The target is a RelE/ParE family toxin of a type II toxin-antitoxin system from the Parcubacteria group.

Target sequence: MDKIKKFLRKRTQKEKEILLGILGLLEKREFFGLQIKKLRGTSYYRVRHGRFRIIFWYNKNNDFEVEKIEYRKESTYKDL

Starting nanobody, numbered sequentially along the chain: QVQLQESGGGLEQAGDSLRLSCAASGLTISDYIMGWFRQAPGKEREFVAYIFVPLIATYYTNSVKGRFTISRDNAKNTVYLQMNSLKPEDTAVYYCARNDDGLLSPDESDYDYWGQGTQVTVSS

Computed backbone of the complex, before any changes:
């Protein structure tokens, strides 16, 4: 089972459209306006959008691959 | 100590080429977004180009596209701006900057570290 497909199935339609849009941009390597960091010491990158985090990379054939997508629930400033 | 140092500015004729360098010390460029900005006399500082170094993803403001090329040398921890077909309107102080926040943006407020600038003057 593709864990990315399972994650997307649980999203609202609006959230799904946003995430698929970002994934399409990453696949086309159209990065303008995205918030991307290199994860130090790894081959992975992270895009952040709202509470979503997309971990991705480009394999040795330069194909786009998604490692995982996370949703960060509402955080409280008081916990830290 | 973290520093970005631009060099290579000078007085040029219209149509000439010039290569600017931005050497980083106390910080690395290899994982970051690096940008070039410029400020002409009496004007606000404006975006020129950026590179997201890990993916070599570049973006240029329209007025320099096709004439300027941003590049990097990770071994020298240096970013370059190759400026071809110079025009008098390219006259400005050119600044190198590093964006740590990760937003791929032409907005100077997204850049955290700045060099002192190097003057480029293009006469007609």
């Amino acid at each position: 089972m593709d864990k990315i497909k399972k994650f997307l199935r649980k999203r609202t339609q609006k959230e799904k459209e946003i995430l698929l849009g970002i994934l399409g941009l990453l696949e086309k390597r159209e990065f303008f306006g995205l918030q991307i960091k290199k994860l130090r010491g790894t081959s992975y990158y992270r895009v952040r959008h709202g509470r979503f985090r997309i971990i991705f990379w480009y394999n040795k054939n330069n194909d786009f691959e998604v490692e995982k997508i996370e949703y960060r629930k509402e955080s409280t400033y008081k916990d830290l | 100590q973290v520093q970005l140092q631009e060099s290579g500015g000078g007085l040029e004729q219209a149509g000439d080429s010039l290569r600017l360098s931005c050497a980083a010390s106390g910080l690395t460029i290899s994982d970051y977004i690096m940008g070039w900005f410029r400020q002409a006399p009496g004007k606000e500082r404006e975006f020129v180009a950026y590179i997201f170094v890990p993916l070599i993803a570049t973006y240029y403001t329209n007025s320099v596209k096709g004439r300027f090329t941003i590049s990097r040398d990770n071994a020298k921890n240096t970013v370059y701006l190759q400026m071809n077909s110079l025009k008098p309107e390219d006259t400005a102080v050119y600044y190198c900057a590093r964006n740590d926040d990760g937003l791929l943006s032409p907005d100077e407020s997204d850049y955290d570290y700045w060099g002192q600038g190097t003057q480029v003057t293009v006469s007609s």

All structures and effects described here are computed predictions, and none has been confirmed by experiment.

## Asp101 and Leu103

What does Asp101Glu/Leu103Phe do in the binder's CDR3?

Prediction: The variant ranks worse. In the parent sequence, Asp101 hydrogen bonds to target Gln35 through both backbone and side chain, while Leu103 rests against target Gly33 and Gln35. Both replacements are larger, but the variant cannot be placed reliably, and neither can be blamed alone.

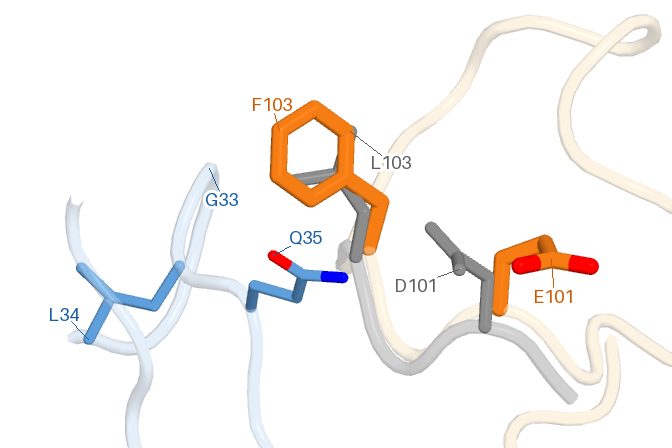
Asp101Glu/Leu103Phe near target Gly33, Leu34 and Gln35, with old side chains in gray, new ones in orange and target residues in blue. In every panel, a dashed line is a polar contact in that particular model; only those that persist from model to model count as bonds in the text.

## Tyr59

How does Tyr59Asn in CDR2 fare?

Prediction: It is predicted to weaken binding. Tyr59 lies against target Phe32, an exposed loop residue. The variant's pose is uncertain, but a short, polar asparagine probably covers that ring less well than tyrosine does.

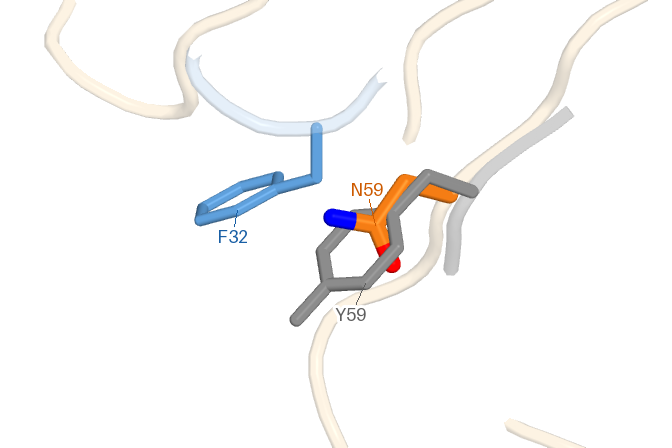
Tyr59Asn beside target Phe32.

## Phe52

What follows from Phe52Met in CDR2?

Prediction: The modelled interface deteriorates. Phe52 sits against Ile36 and Tyr45 on the target's strands. Methionine is also hydrophobic, yet it yields no dependable pose, which suggests that the flat, rigid shape of the ring matters too.

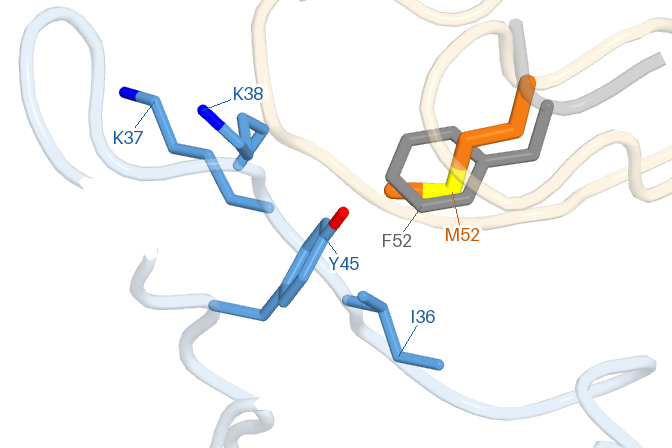
Phe52Met with target Ile36, Lys37, Lys38 and Tyr45.

## Pro54 and Asp101

What is the effect of Pro54Leu/Asp101Glu?

Prediction: The pair brings a predicted loss. Pro54 in CDR2 touches target Lys38 and Tyr45, and Asp101 bonds to target Gln35. Leucine frees the backbone and glutamate lengthens the acidic side chain. With no trustworthy pose, their effects cannot be separated.

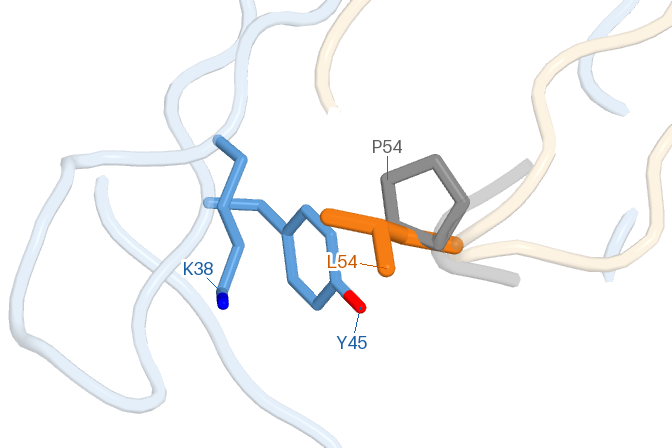
Pro54Leu near target Lys38 and Tyr45.

## Pro54

What happens with Pro54Tyr alone?

Prediction: The modelled interaction gets weaker. A tyrosine could in principle stack against target Lys38 or Tyr45, but no settled arrangement emerges. The compact proline may fit this spot better, or help hold CDR2 in shape.

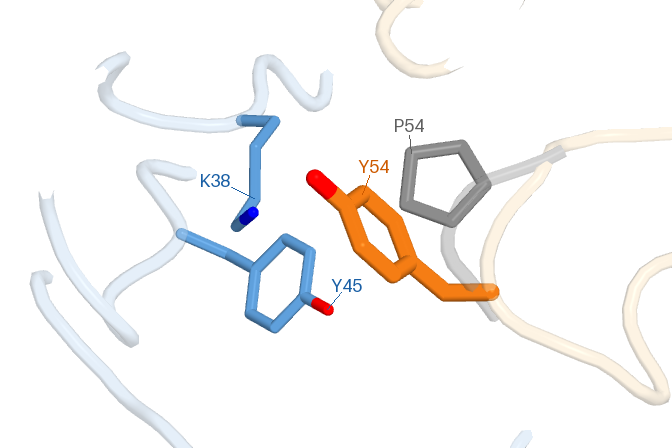
Pro54Tyr overlaid on the parent's pose, with target Lys38 and Tyr45.

## Asp31 and Gly102

How does Asp31Thr/Gly102Pro compare with the parent sequence?

Prediction: It ranks worse. Asp31 in CDR1 leans on target Lys38 and forms a salt bridge with target Arg40, while Gly102 in CDR3 pairs backbone to backbone with target Ile36. Threonine removes the charge, and proline lacks a backbone NH. Either could matter, and the variant's placement is too doubtful to tell.

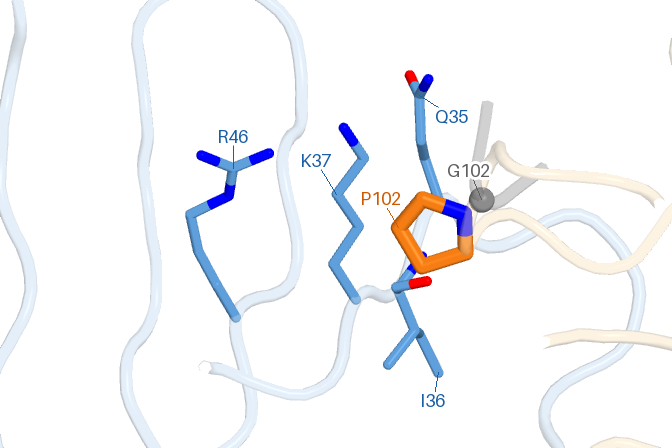
Gly102Pro superimposed on the parent's pose, with target Gln35, Ile36, Lys37 and Arg46.

## Tyr32 and Tyr59

What comes of Tyr32Leu/Tyr59Leu?

Prediction: Together they are expected to weaken binding. Binder Tyr32 in CDR1 only grazes target Arg40, whereas Tyr59 rests on target Phe32. The new contacts cannot be read reliably. The result fits a preference for a ring at position 59, though Tyr32Leu may contribute.

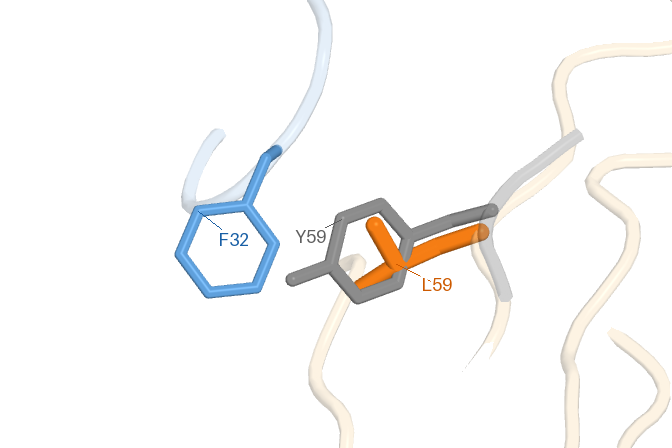
Tyr59Leu next to target Phe32.

## Asp101 and Gly102

What does Asp101Tyr/Gly102Met do?

Prediction: The modelled interface gets worse, and the binder has no well-defined position. In the parent, these neighbors hydrogen bond to Gln35 and Ile36 along a target strand. Two bulky side chains may hinder the close approach those bonds need.

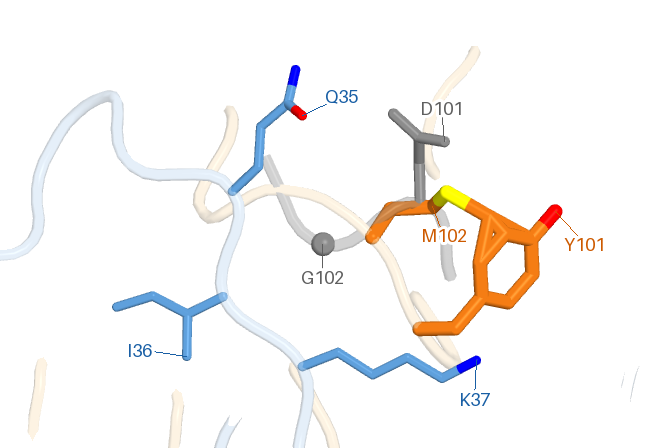
Asp101Tyr/Gly102Met alongside target Gln35, Ile36 and Lys37.

## Leu103 and Leu104

How does Leu103Phe/Leu104Met in CDR3 fare?

Prediction: It is predicted to strengthen binding and becomes the parent sequence. Met104 keeps leucine's contacts with target Phe31 and Ile36 and its backbone bonds to target Gly33 and Leu34, and it also reaches target Phe32. Phe103 stays on target Gln35 but leaves Gly33, and binder Asp101 loses its side-chain bond to Gln35.

The flexible methionine may fill this hydrophobic patch more fully, although the gain belongs to the pair. Since Leu103Phe also appears in a weaker variant, its partner replacement evidently matters.

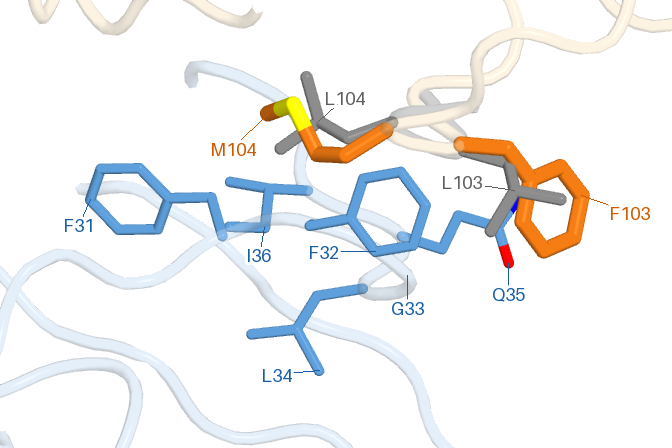
Leu103Phe/Leu104Met against target Phe31, Phe32, Gly33, Leu34, Gln35 and Ile36.

## Leu55 and Asp101

What is the effect of Leu55Tyr/Asp101Arg?

Prediction: The variant ranks far worse. Leu55 in CDR2 nestles among target Phe31, Tyr45 and Tyr58, and Asp101 retains a backbone bond to target Gln35. Tyrosine might crowd the aromatic cluster, and arginine brings positive charge toward a lysine-bearing strand. No credible pose is available to distinguish these explanations.

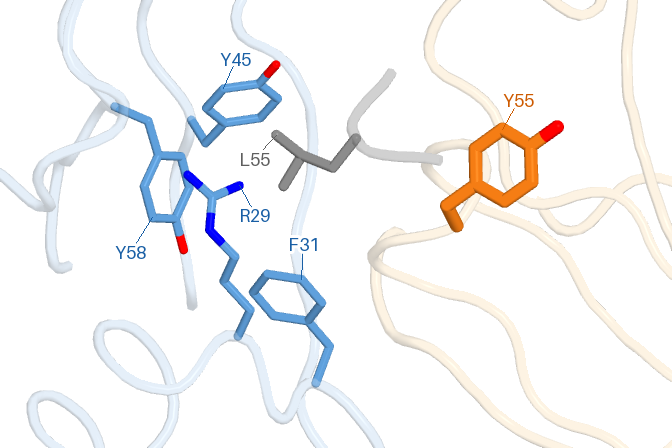
Leu55Tyr laid over the parent's pose, with target Arg29, Phe31, Tyr45 and Tyr58.

## Leu55

What happens with Leu55Glu?

Prediction: There is a large predicted loss, and the binding geometry becomes uncertain. Glutamate would put a charge where leucine meets the three target rings. It probably pays a cost for shedding water while offering them less nonpolar surface.

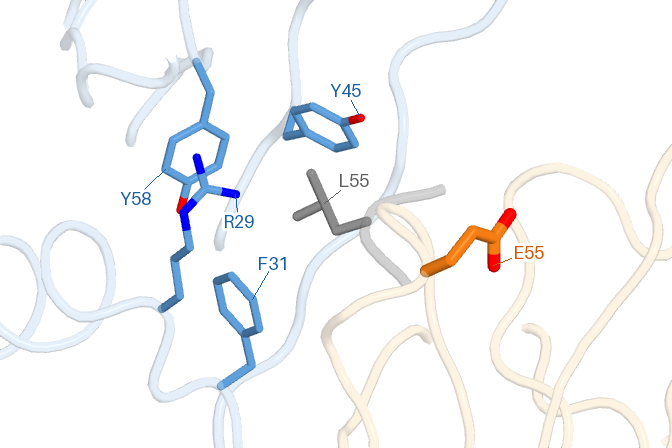
Leu55Glu overlaid on the parent's pose, with target Arg29, Phe31, Tyr45 and Tyr58.

## Leu55 again

And what of Leu55Pro?

Prediction: The modelled interaction gets much weaker, with no reliable placement. Proline is nonpolar, but it has less reach than leucine and would stiffen the loop directly after binder Pro54. The target's aromatic cluster seems to need a suitable shape as well as hydrophobicity.

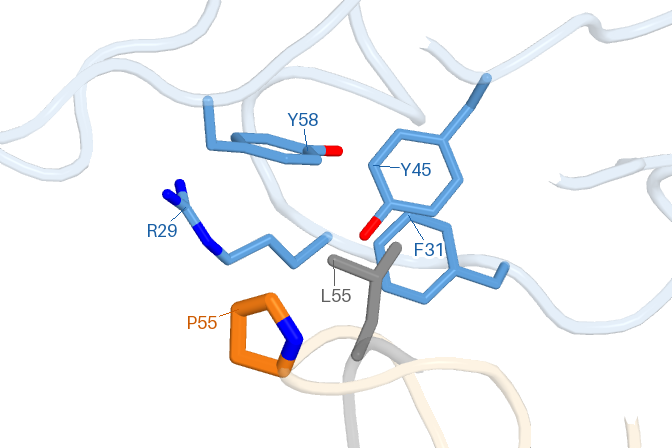
Leu55Pro near target Arg29, Phe31, Tyr45 and Tyr58.

## Tyr50

What does Tyr50Phe in CDR2 change?

Prediction: The modelled interface improves, and the replacement is carried forward. In the current parent, Tyr50 only brushes target Phe32, whereas Phe50 packs against it. Binder Tyr59 also gains contact with target Phe31 and a hydrogen bond to its backbone. Removing the hydroxyl may let these rings settle closer together.

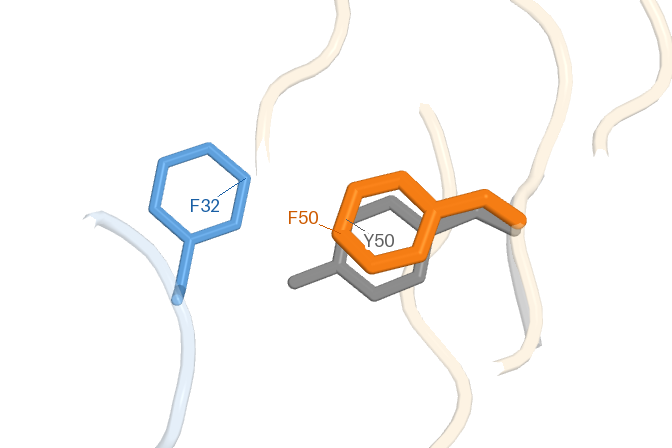
Tyr50Phe beside target Phe32.

## Asp100 and Phe103

How does Asp100Lys/Phe103Tyr in CDR3 compare?

Prediction: It ranks worse. Tyr103 keeps the packing against target Gln35 and adds a hydrogen bond to it. However, Asp100 lightly touches target Lys37, while Lys100 finds no stable partner, and binder Asp31 loses its packing on target Lys38. Charge repulsion may outweigh the new bond, though neither replacement is tested alone.

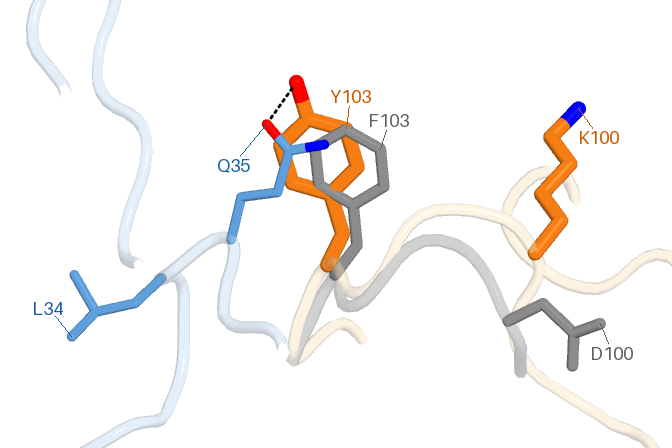
Asp100Lys/Phe103Tyr with target Leu34 and Gln35.

## Asp101

What follows from Asp101Gln?

Prediction: This is a predicted gain, and Gln101 joins the parent sequence. The neutral amide replaces an acid whose side chain no longer bonds to target Gln35. Both residues make the same backbone hydrogen bond to Gln35, so the contacts do not explain the improvement.

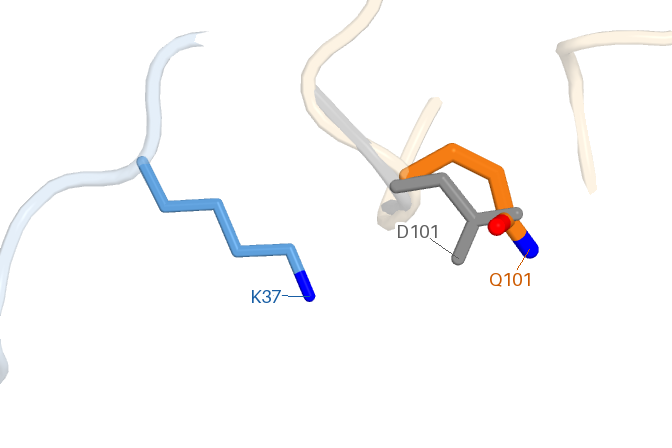
Asp101Gln near target Lys37.

## Tyr32 and Phe52

What does Tyr32Phe/Phe52Asn do?

Prediction: The modelled interface deteriorates sharply, leaving the pose unresolved. Binder Tyr32 has only a glancing contact with target Arg40, while Phe52 covers target Ile36 and Tyr45. Trading that ring for a small polar group is the likelier cause, in keeping with Phe52Met, but Tyr32Phe cannot be cleared.

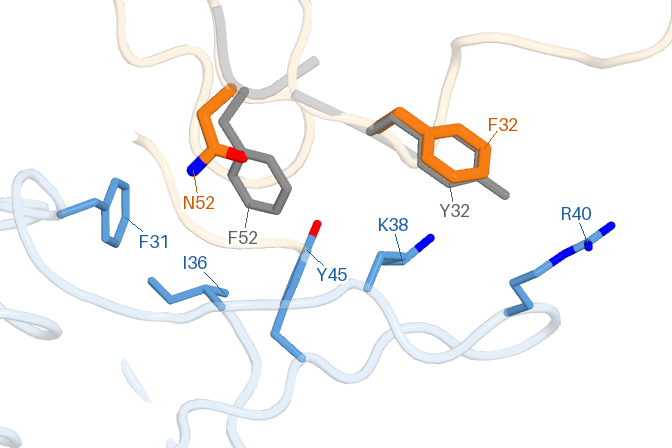
Tyr32Phe/Phe52Asn superimposed on the parent's pose, with target Phe31, Ile36, Lys38, Arg40 and Tyr45.

## Gly102

How does Gly102Thr fare?

Prediction: It is expected to weaken binding greatly. Glycine's backbone bond to target Ile36 disappears, and threonine makes only faint contact with target Gln35. Binder Gln101 loses its backbone bond to Gln35, and Asp31 its packing on target Lys38. A side chain here probably obstructs pairing with the strand, which also fits the proline and methionine variants.

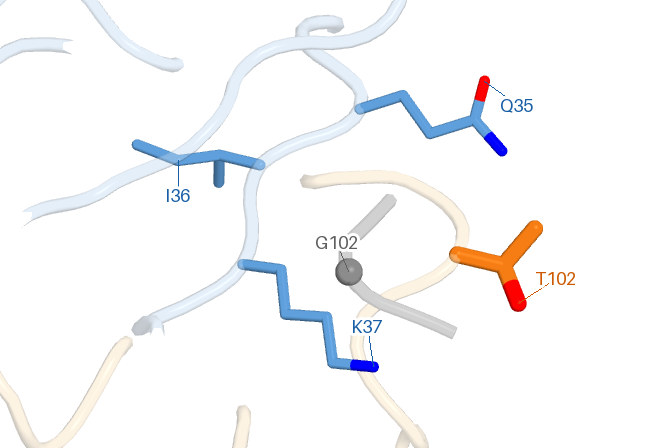
Gly102Thr alongside target Gln35, Ile36 and Lys37.

## The resulting design

The best design carries Tyr50Phe/Asp101Gln/Leu103Phe/Leu104Met. It ranks far better than the start, and its predicted interface is moderately confident.

Final sequence: QVQLQESGGGLEQAGDSLRLSCAASGLTISDYIMGWFRQAPGKEREFVAFIFVPLIATYYTNSVKGRFTISRDNAKNTVYLQMNSLKPEDTAVYYCARNDQGFMSPDESDYDYWGQGTQVTVSS

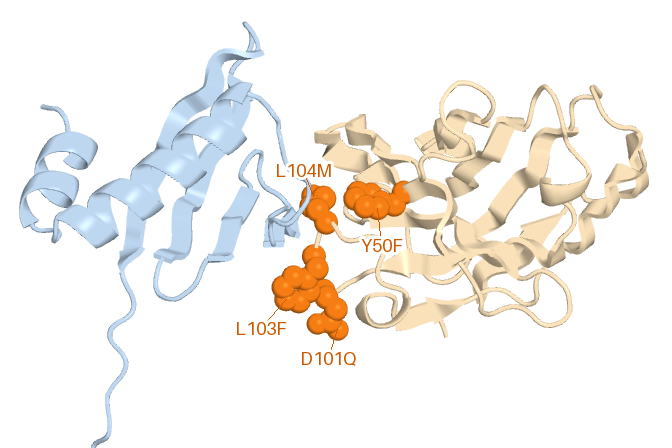
The whole final complex, with the target in pale blue, the binder in pale orange and the side chains that differ from the start as orange spheres.

## What this target wants

The predictions favor nonpolar coverage of the target's Phe31, Phe32, Ile36, Tyr45 and Tyr58. In CDR2, that means phenylalanine at 50 and 52, a compact proline at 54 and leucine at 55, with Ala57 touching target Phe31. Tyr59 serves twice, packing against target Phe31 and Phe32 and hydrogen bonding to their backbone.

In CDR3, they favor close backbone pairing with the target from Gly33 to Ile36, through Gln101, Gly102 and Met104. Phe103 on target Gln35 and Met104 in the hydrophobic patch are supported as a pair, and Pro106 adds cover for target Phe32. At the edge, binder Asp31 complements the target's basic residues, forming its salt bridge with Lys38 in the final model.

The predictions argue against a side chain at 102, charge or proline at 55, tyrosine at 54, and loss of the rings at 52 or 59. Positive charge at 100 or 101 also looks unfavorable, though that evidence comes only from paired replacements.